# Varying a nanobody against Christiangramia dihydroorotase

Target, dihydroorotase from Christiangramia (possibly a single domain): MKKFCFVSMLLIFFISFSANAQNSFNDIKVGETLIIQDSEQYQYSHIDFPRPNFIIKTGGIADYKKLVGTRVVVTRIETEGEETRVSLKRKDGKKFFGSFALVSANLEKAITSGELKR

Starting nanobody: QVQLQESGGGLVQAGGSLRLSCAVSGSGFYIRQLDWYRQAPGKQRELVASLFSSGQTNYADSVKGRFTITRDNAKNTVYLQMNSLKPEDTAVYYCHADARSRRGYGDSYDYWGQGTQVTVSS

Numbering runs sequentially along each chain, with no antibody scheme. All structures and binding effects here were predicted from modelled interfaces, and none was measured.

The site combined a hydrophobic patch (target Pro50, Phe54 and Phe100) with charged residues including Asp48, Arg51, Glu83 and Arg85. The nanobody began with CDR1 at Asp48 and Arg85, CDR2 on the patch, and CDR3 forming salt bridges to Arg51 and Glu83.

## 1. G106S

G106S, in CDR3, ranked worse than the start. The glycine had no stable target contact, and the serine only grazed target Ser45. Lost loop flexibility is one possible cause, but the contacts did not explain the result.

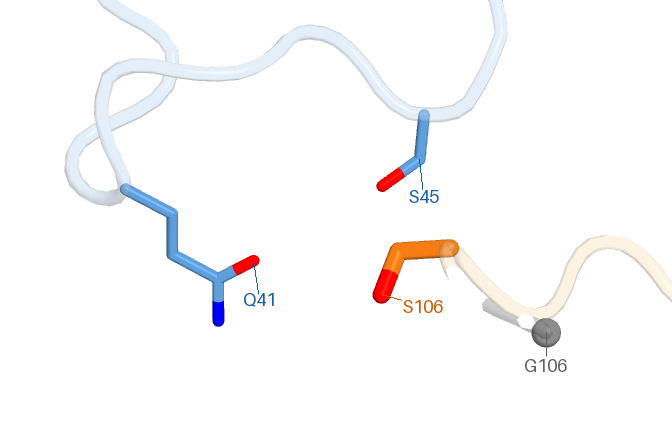
G106S near target Gln41 and Ser45, with the old side chain gray, the new one orange and target residues blue. Here and below, any dashes link polar atoms that lie close in one sampled model; the text goes by what most predictions agree on, which may be fewer bonds.

## 2. Y30G and Q33V

Together, the CDR1 changes Y30G and Q33V greatly reduced predicted binding. Binder Tyr30 had hydrogen-bonded to target Asp48 and Arg85, while binder Gln33 lay against target Phe54. The variant had no reliable pose, and the blame could not be divided between the changes.

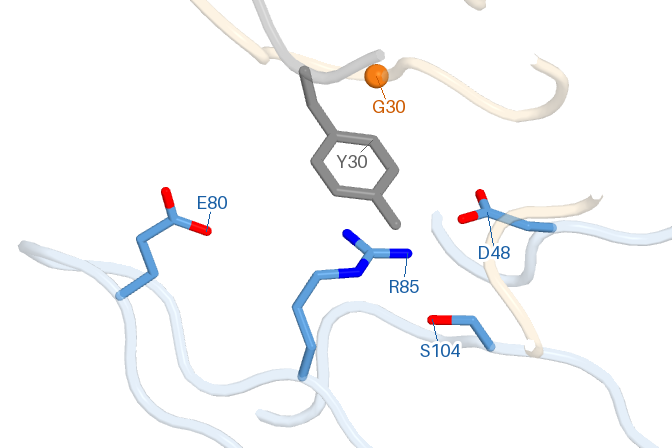
Y30G with target Asp48, Glu80, Arg85 and Ser104.

## 3. R32K

Predicted affinity was lower with R32K in CDR1. The arginine had rested on target Asp48 and hydrogen-bonded to the target's Phe49 backbone, despite the like charge of target Arg51 nearby. Lysine kept only the Asp48 packing, and CDR3 lost hydrogen bonds to target Tyr44 and Lys109. Positive charge apparently could not fully replace arginine's reach and hydrogen-bonding geometry.

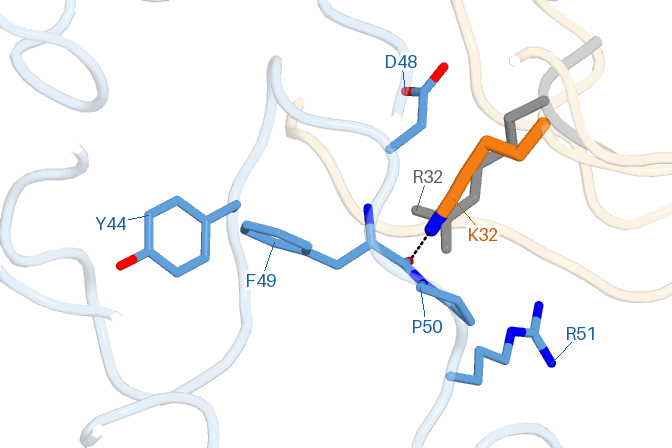
R32K beside target Asp48, Phe49 and Arg51.

## 4. N58I

N58I, in CDR2, ranked better and became the current lead. The asparagine had only brushed target Thr58 and Phe100, whereas isoleucine packed against target Phe54, Lys57 and Thr58. A branched hydrocarbon probably suited this edge of the hydrophobic patch better than a polar amide. Elsewhere, binder Tyr30 traded its hydrogen bond with target Asp48 for one with target Ser104.

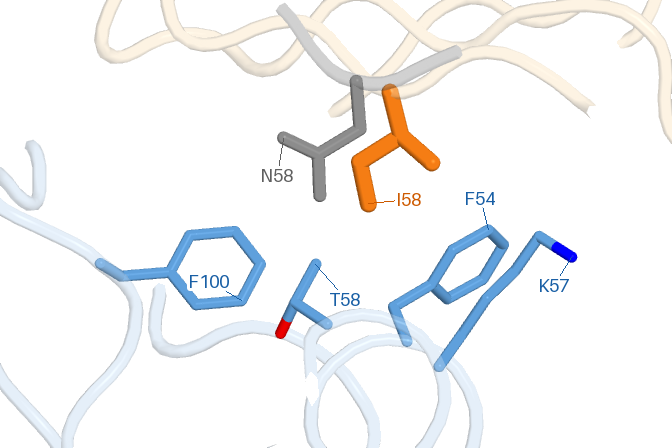
N58I among target Phe54, Lys57, Thr58 and Phe100.

## 5. R32N and S53Q

Combining R32N in CDR1 with S53Q in CDR2 left predicted affinity far below the current lead's. Binder Asn32 still touched target Asp48 but lacked the charge and the bond to target Phe49. Binder Ser53 had been only loosely engaged, and glutamine merely skimmed target Ser104. The contacts cast more suspicion on position 32, though this pair could not settle it.

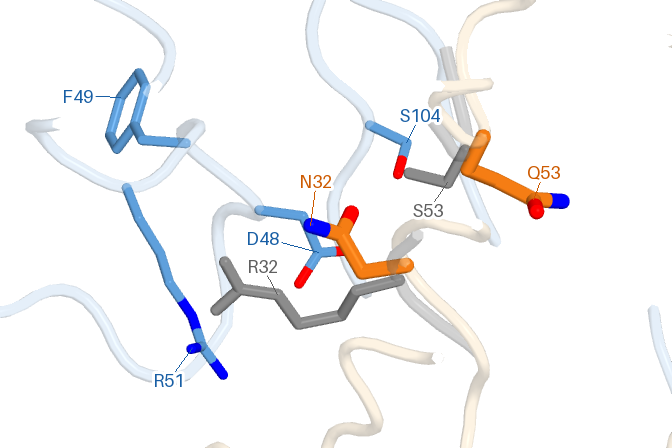
R32N and S53Q with target Asp48, Phe49, Arg51 and Ser104.

## 6. Y30F and F52Q

The variant carrying Y30F and the CDR2 change F52Q ranked worse. Without its hydroxyl, binder residue 30 packed on target Asp48 and Arg85 but no longer hydrogen-bonded to Arg85 or Ser104. Binder Phe52 had spanned target Pro50, Phe54 and Phe100, while glutamine reached only Phe100. Either loss could have mattered.

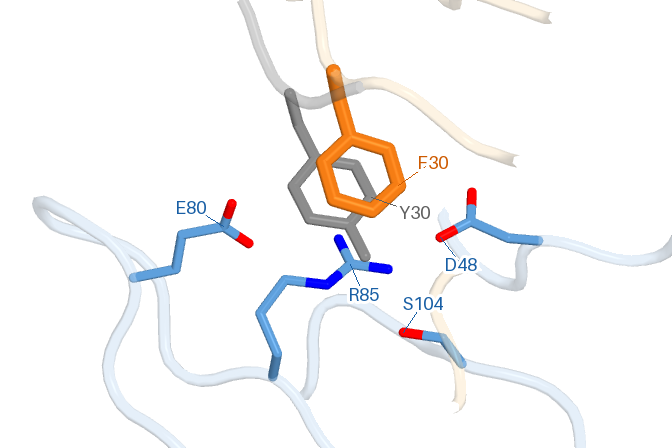
Y30F with target Asp48, Glu80, Arg85 and Ser104.

## 7. S108E

S108E, in CDR3, reduced predicted binding. The serine had no lasting target contact, and glutamate came only marginally near target Arg51, forming no salt bridge. Binder Asp98 and Asp110 had paired with that arginine from the start, so another acid may have had little to add. Binder Arg102 also stopped packing on target Glu83.

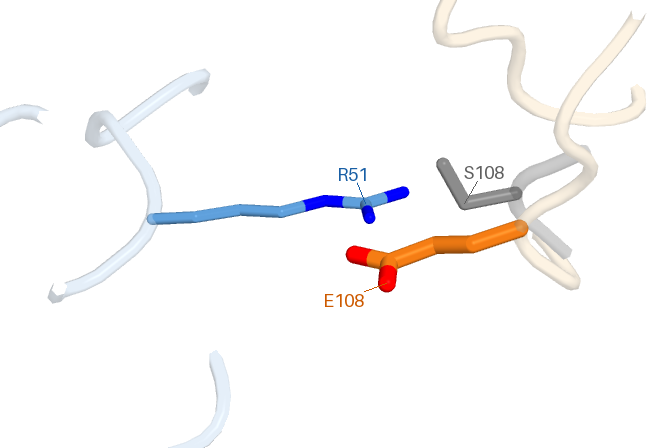
S108E near target Arg51.

## 8. R32H

With R32H, predicted affinity was much lower. Histidine lay against target Asp48 and Pro50 but made no bond to the target's Phe49 backbone. The pose shifted, and binder Ile58 came off target Phe54. A short, mostly neutral ring seemed a poor substitute for a long cation beside an aspartate.

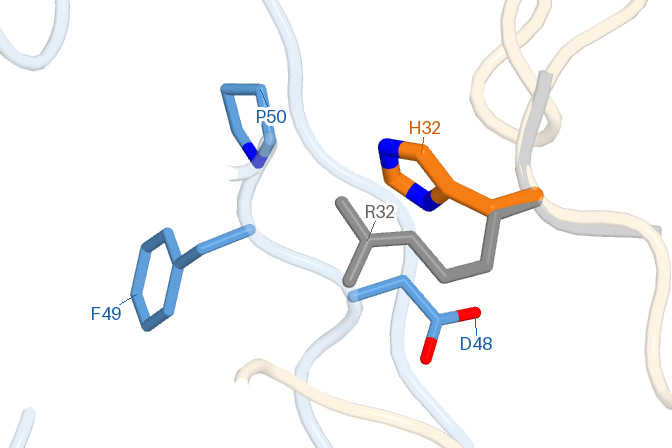
R32H with target Asp48, Phe49 and Pro50, the old binder overlaid on the new pose.

## 9. F52L and S54L

The CDR2 pair F52L and S54L ranked far worse. Binder Leu54 added target Ser87 and Ser104 to the serine's contacts with Leu102 and Val103. Binder Leu52, however, kept only target Phe100, and binder Leu47 and Ile58 both lost target Phe54. Packing at the rim apparently did not repay losses on the patch, though neither change was isolated.

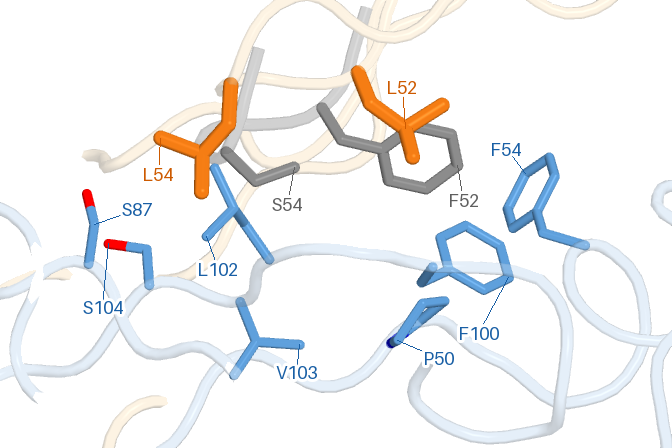
F52L and S54L with target Pro50, Phe54, Phe100, Leu102 and Val103.

## 10. F52W

Predicted binding was essentially unchanged by F52W, and the change was not kept. Tryptophan covered target Pro50, Phe54 and Phe100 just as phenylalanine had. Its neighbours rearranged: binder Ser50 gained contact with target Phe54, while binder Gln33 and Ile58 lost theirs. The patch seemed to accept a larger aromatic without rewarding it.

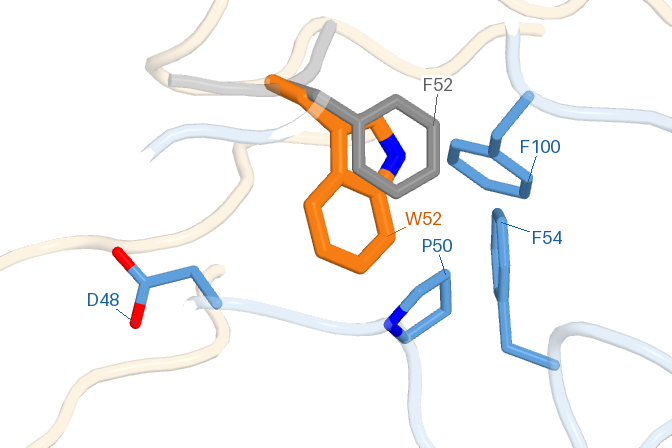
F52W against target Pro50, Phe54 and Phe100, the old binder overlaid on the new pose.

## 11. Y30S and R100V

Y30S with the CDR3 change R100V ranked about level with the current lead, which stayed in place. Binder residue 30 gave up its hydrogen bonds to target Arg85 and Ser104, and binder residue 100 lost its bonds to target Ser45 and Asp48. Even binder Arg32's hydrogen bond to target Phe49 disappeared.

A new bond from the binder's Gly106 backbone to target Ser45 hardly explained the tie. Either the lost contacts were worth little or the changes offset each other.

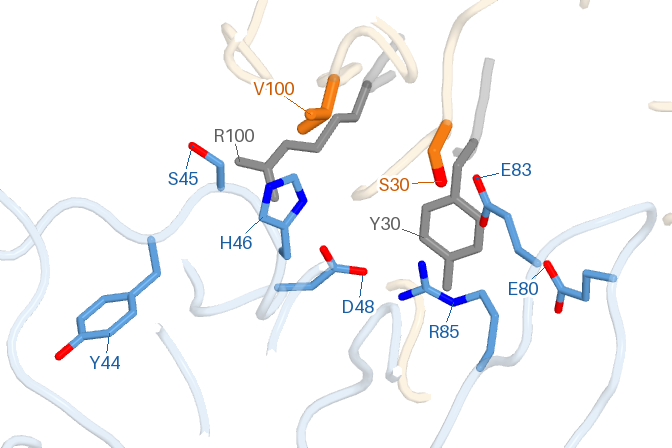
Y30S and R100V with target Ser45, Asp48, Glu83 and Arg85.

## 12. R32N

On its own, R32N sharply lowered predicted affinity, so it could account for variant 5 without S53Q. Asparagine again kept only the packing on target Asp48. Since variant 11 had tolerated losing the bond to target Phe49, arginine's charge and length probably mattered beyond that bond.

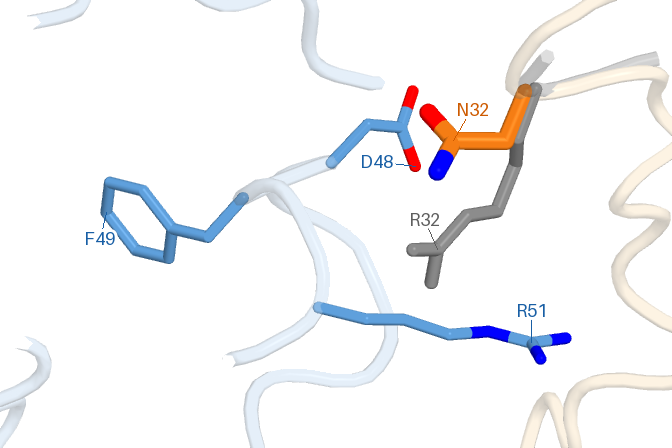
R32N beside target Asp48, Phe49 and Arg51.

## 13. R32Y

R32Y ranked far below the current lead. Tyrosine packed on target Asp48, Phe49 and Pro50, but it brought no charge and did not reproduce the backbone bond. Binder Phe52 lost target Pro50, and binder Ile58 lost target Phe54. As with histidine, the ring may have disturbed the neighbouring patch.

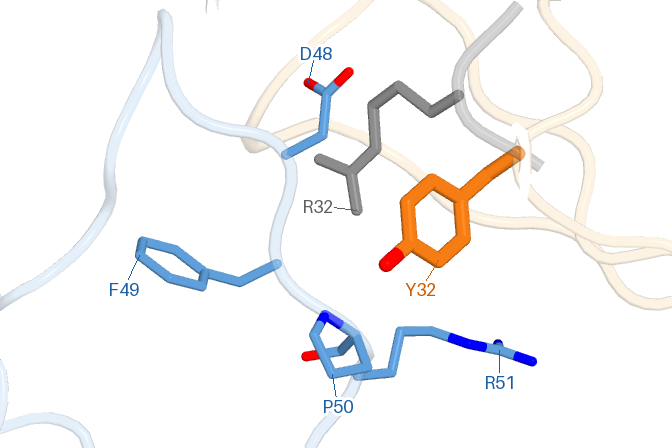
R32Y among target Asp48, Phe49, Pro50 and Arg51.

## 14. F52A

F52A greatly reduced predicted binding, and no dependable pose emerged. A methyl group could hardly span target Pro50, Phe54 and Phe100 as the ring had. Together with the tolerated tryptophan, this suggested that binder position 52 anchored the interface through a broad aromatic surface.

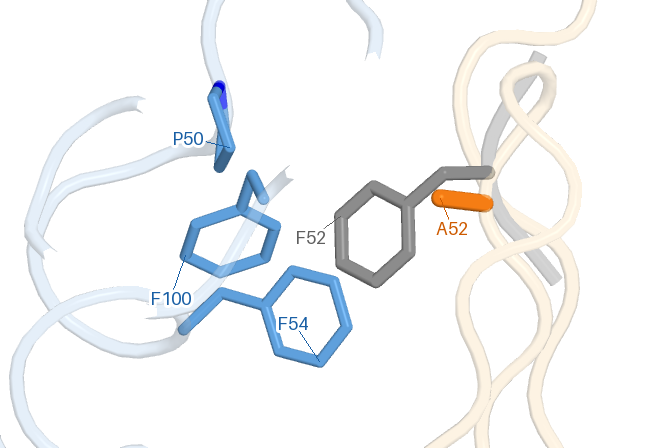
F52A with target Pro50, Phe54 and Phe100.

## 15. G106S and D107R

Predicted affinity was higher with G106S and D107R in CDR3, and both joined N58I in the current lead. Neither new residue held a steady target contact. Binder Tyr30 returned from target Ser104 to Asp48, while binder Arg100 lost its salt bridge to Asp48.

G106S alone had ranked worse on the starting design, which hints at D107R, but that change was never tested alone. Loop shape or overall charge may have contributed, as the contacts offered no clear explanation.

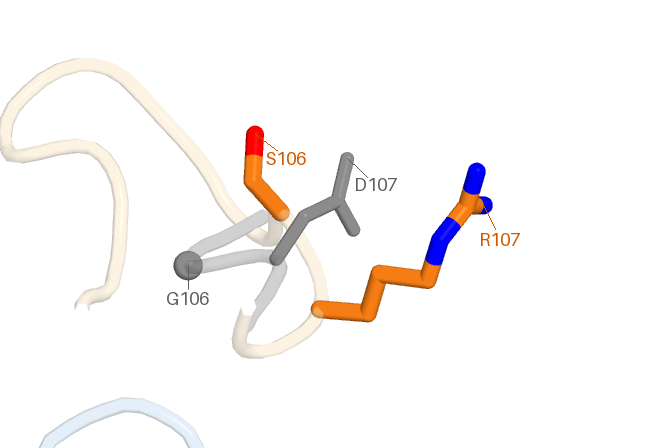
G106S and D107R, the old binder overlaid on the new pose, with no target residue close enough to draw.

## 16. G104D

G104D, in CDR3, improved predicted binding and was carried into the current lead. The glycine had grazed target His46, and the aspartate made no persistent target contact. Next door, however, binder Tyr105 now packed on target His46 and Lys109 and hydrogen-bonded to target Glu83. Replacing a flexible glycine may have settled the loop with this tyrosine facing the target, outweighing the contacts lost between binder Arg100 and target Ser45, and between binder Arg102 and target Glu80.

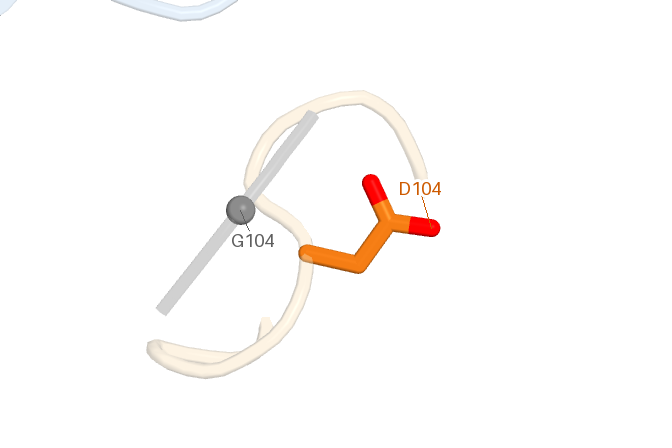
G104D, with no target residue close enough to draw.

## 17. Q56R and D98A

Pairing Q56R in CDR2 with D98A in CDR3 gave a variant that ranked far worse and had no trustworthy pose. Binder Gln56 had hydrogen-bonded to the target's Ser99 backbone and packed on target Phe100, while binder Asp98 had formed a salt bridge with target Arg51. Crowding by the arginine or loss of the charge pair could each have been responsible.

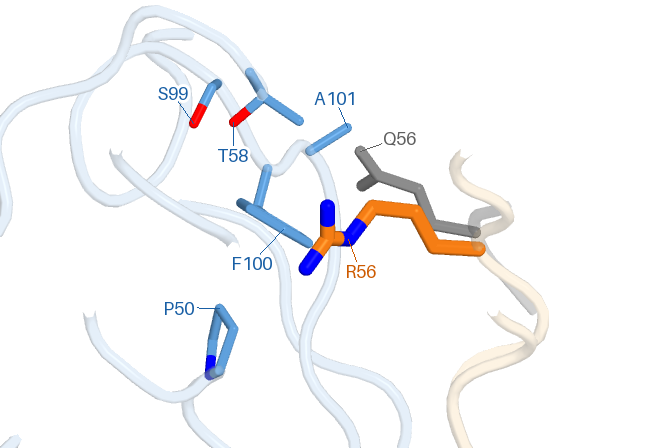
Q56R with target Pro50, Thr58, Ser99, Phe100 and Ala101, the variant overlaid on the earlier design's pose.

## What this target wants

Variant 16 was the best overall, carrying N58I, G104D, G106S and D107R. It ranked far better than the start, and its interface was predicted with confidence.

Final nanobody: QVQLQESGGGLVQAGGSLRLSCAVSGSGFYIRQLDWYRQAPGKQRELVASLFSSGQTIYADSVKGRFTITRDNAKNTVYLQMNSLKPEDTAVYYCHADARSRRDYSRSYDYWGQGTQVTVSS

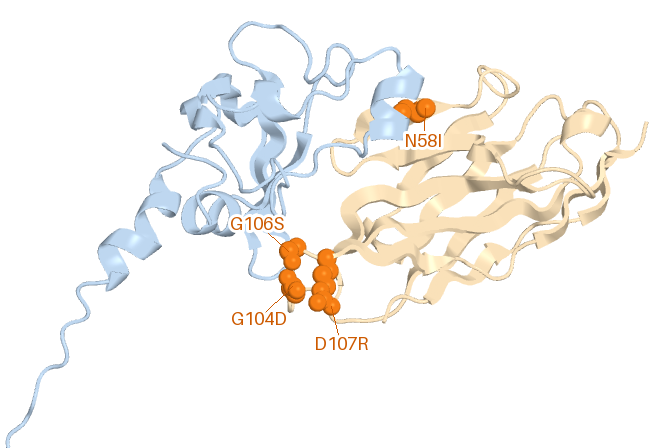
The final complex, target pale blue and binder pale orange, with side chains that differ from the start as orange spheres.

The predictions favor covering the target's Pro50, Phe54 and Phe100 patch with an aromatic at binder position 52, either phenylalanine or tryptophan, and a hydrophobic isoleucine at position 58. At binder position 32 they favor arginine, which in the final model formed a salt bridge with target Asp48 and bonded to the target's Phe49 backbone. Lysine was plainly worse there, and every neutral replacement far worse.

In CDR3, the favored design paired binder Asp98 and Asp110 with target Arg51, and binder Arg102 with target Glu83, though none was tested alone. Its Asp104, Ser106 and Arg107 seemed to act indirectly, with Asp104 probably helping Tyr105 reach the target. Binder Tyr30 and Arg100 appeared more negotiable, at least when replaced together.

The predictions argue against shrinking binder residue 52, replacing Arg32, adding an acid at position 108, or changing Gln56 and Asp98 together as in variant 17.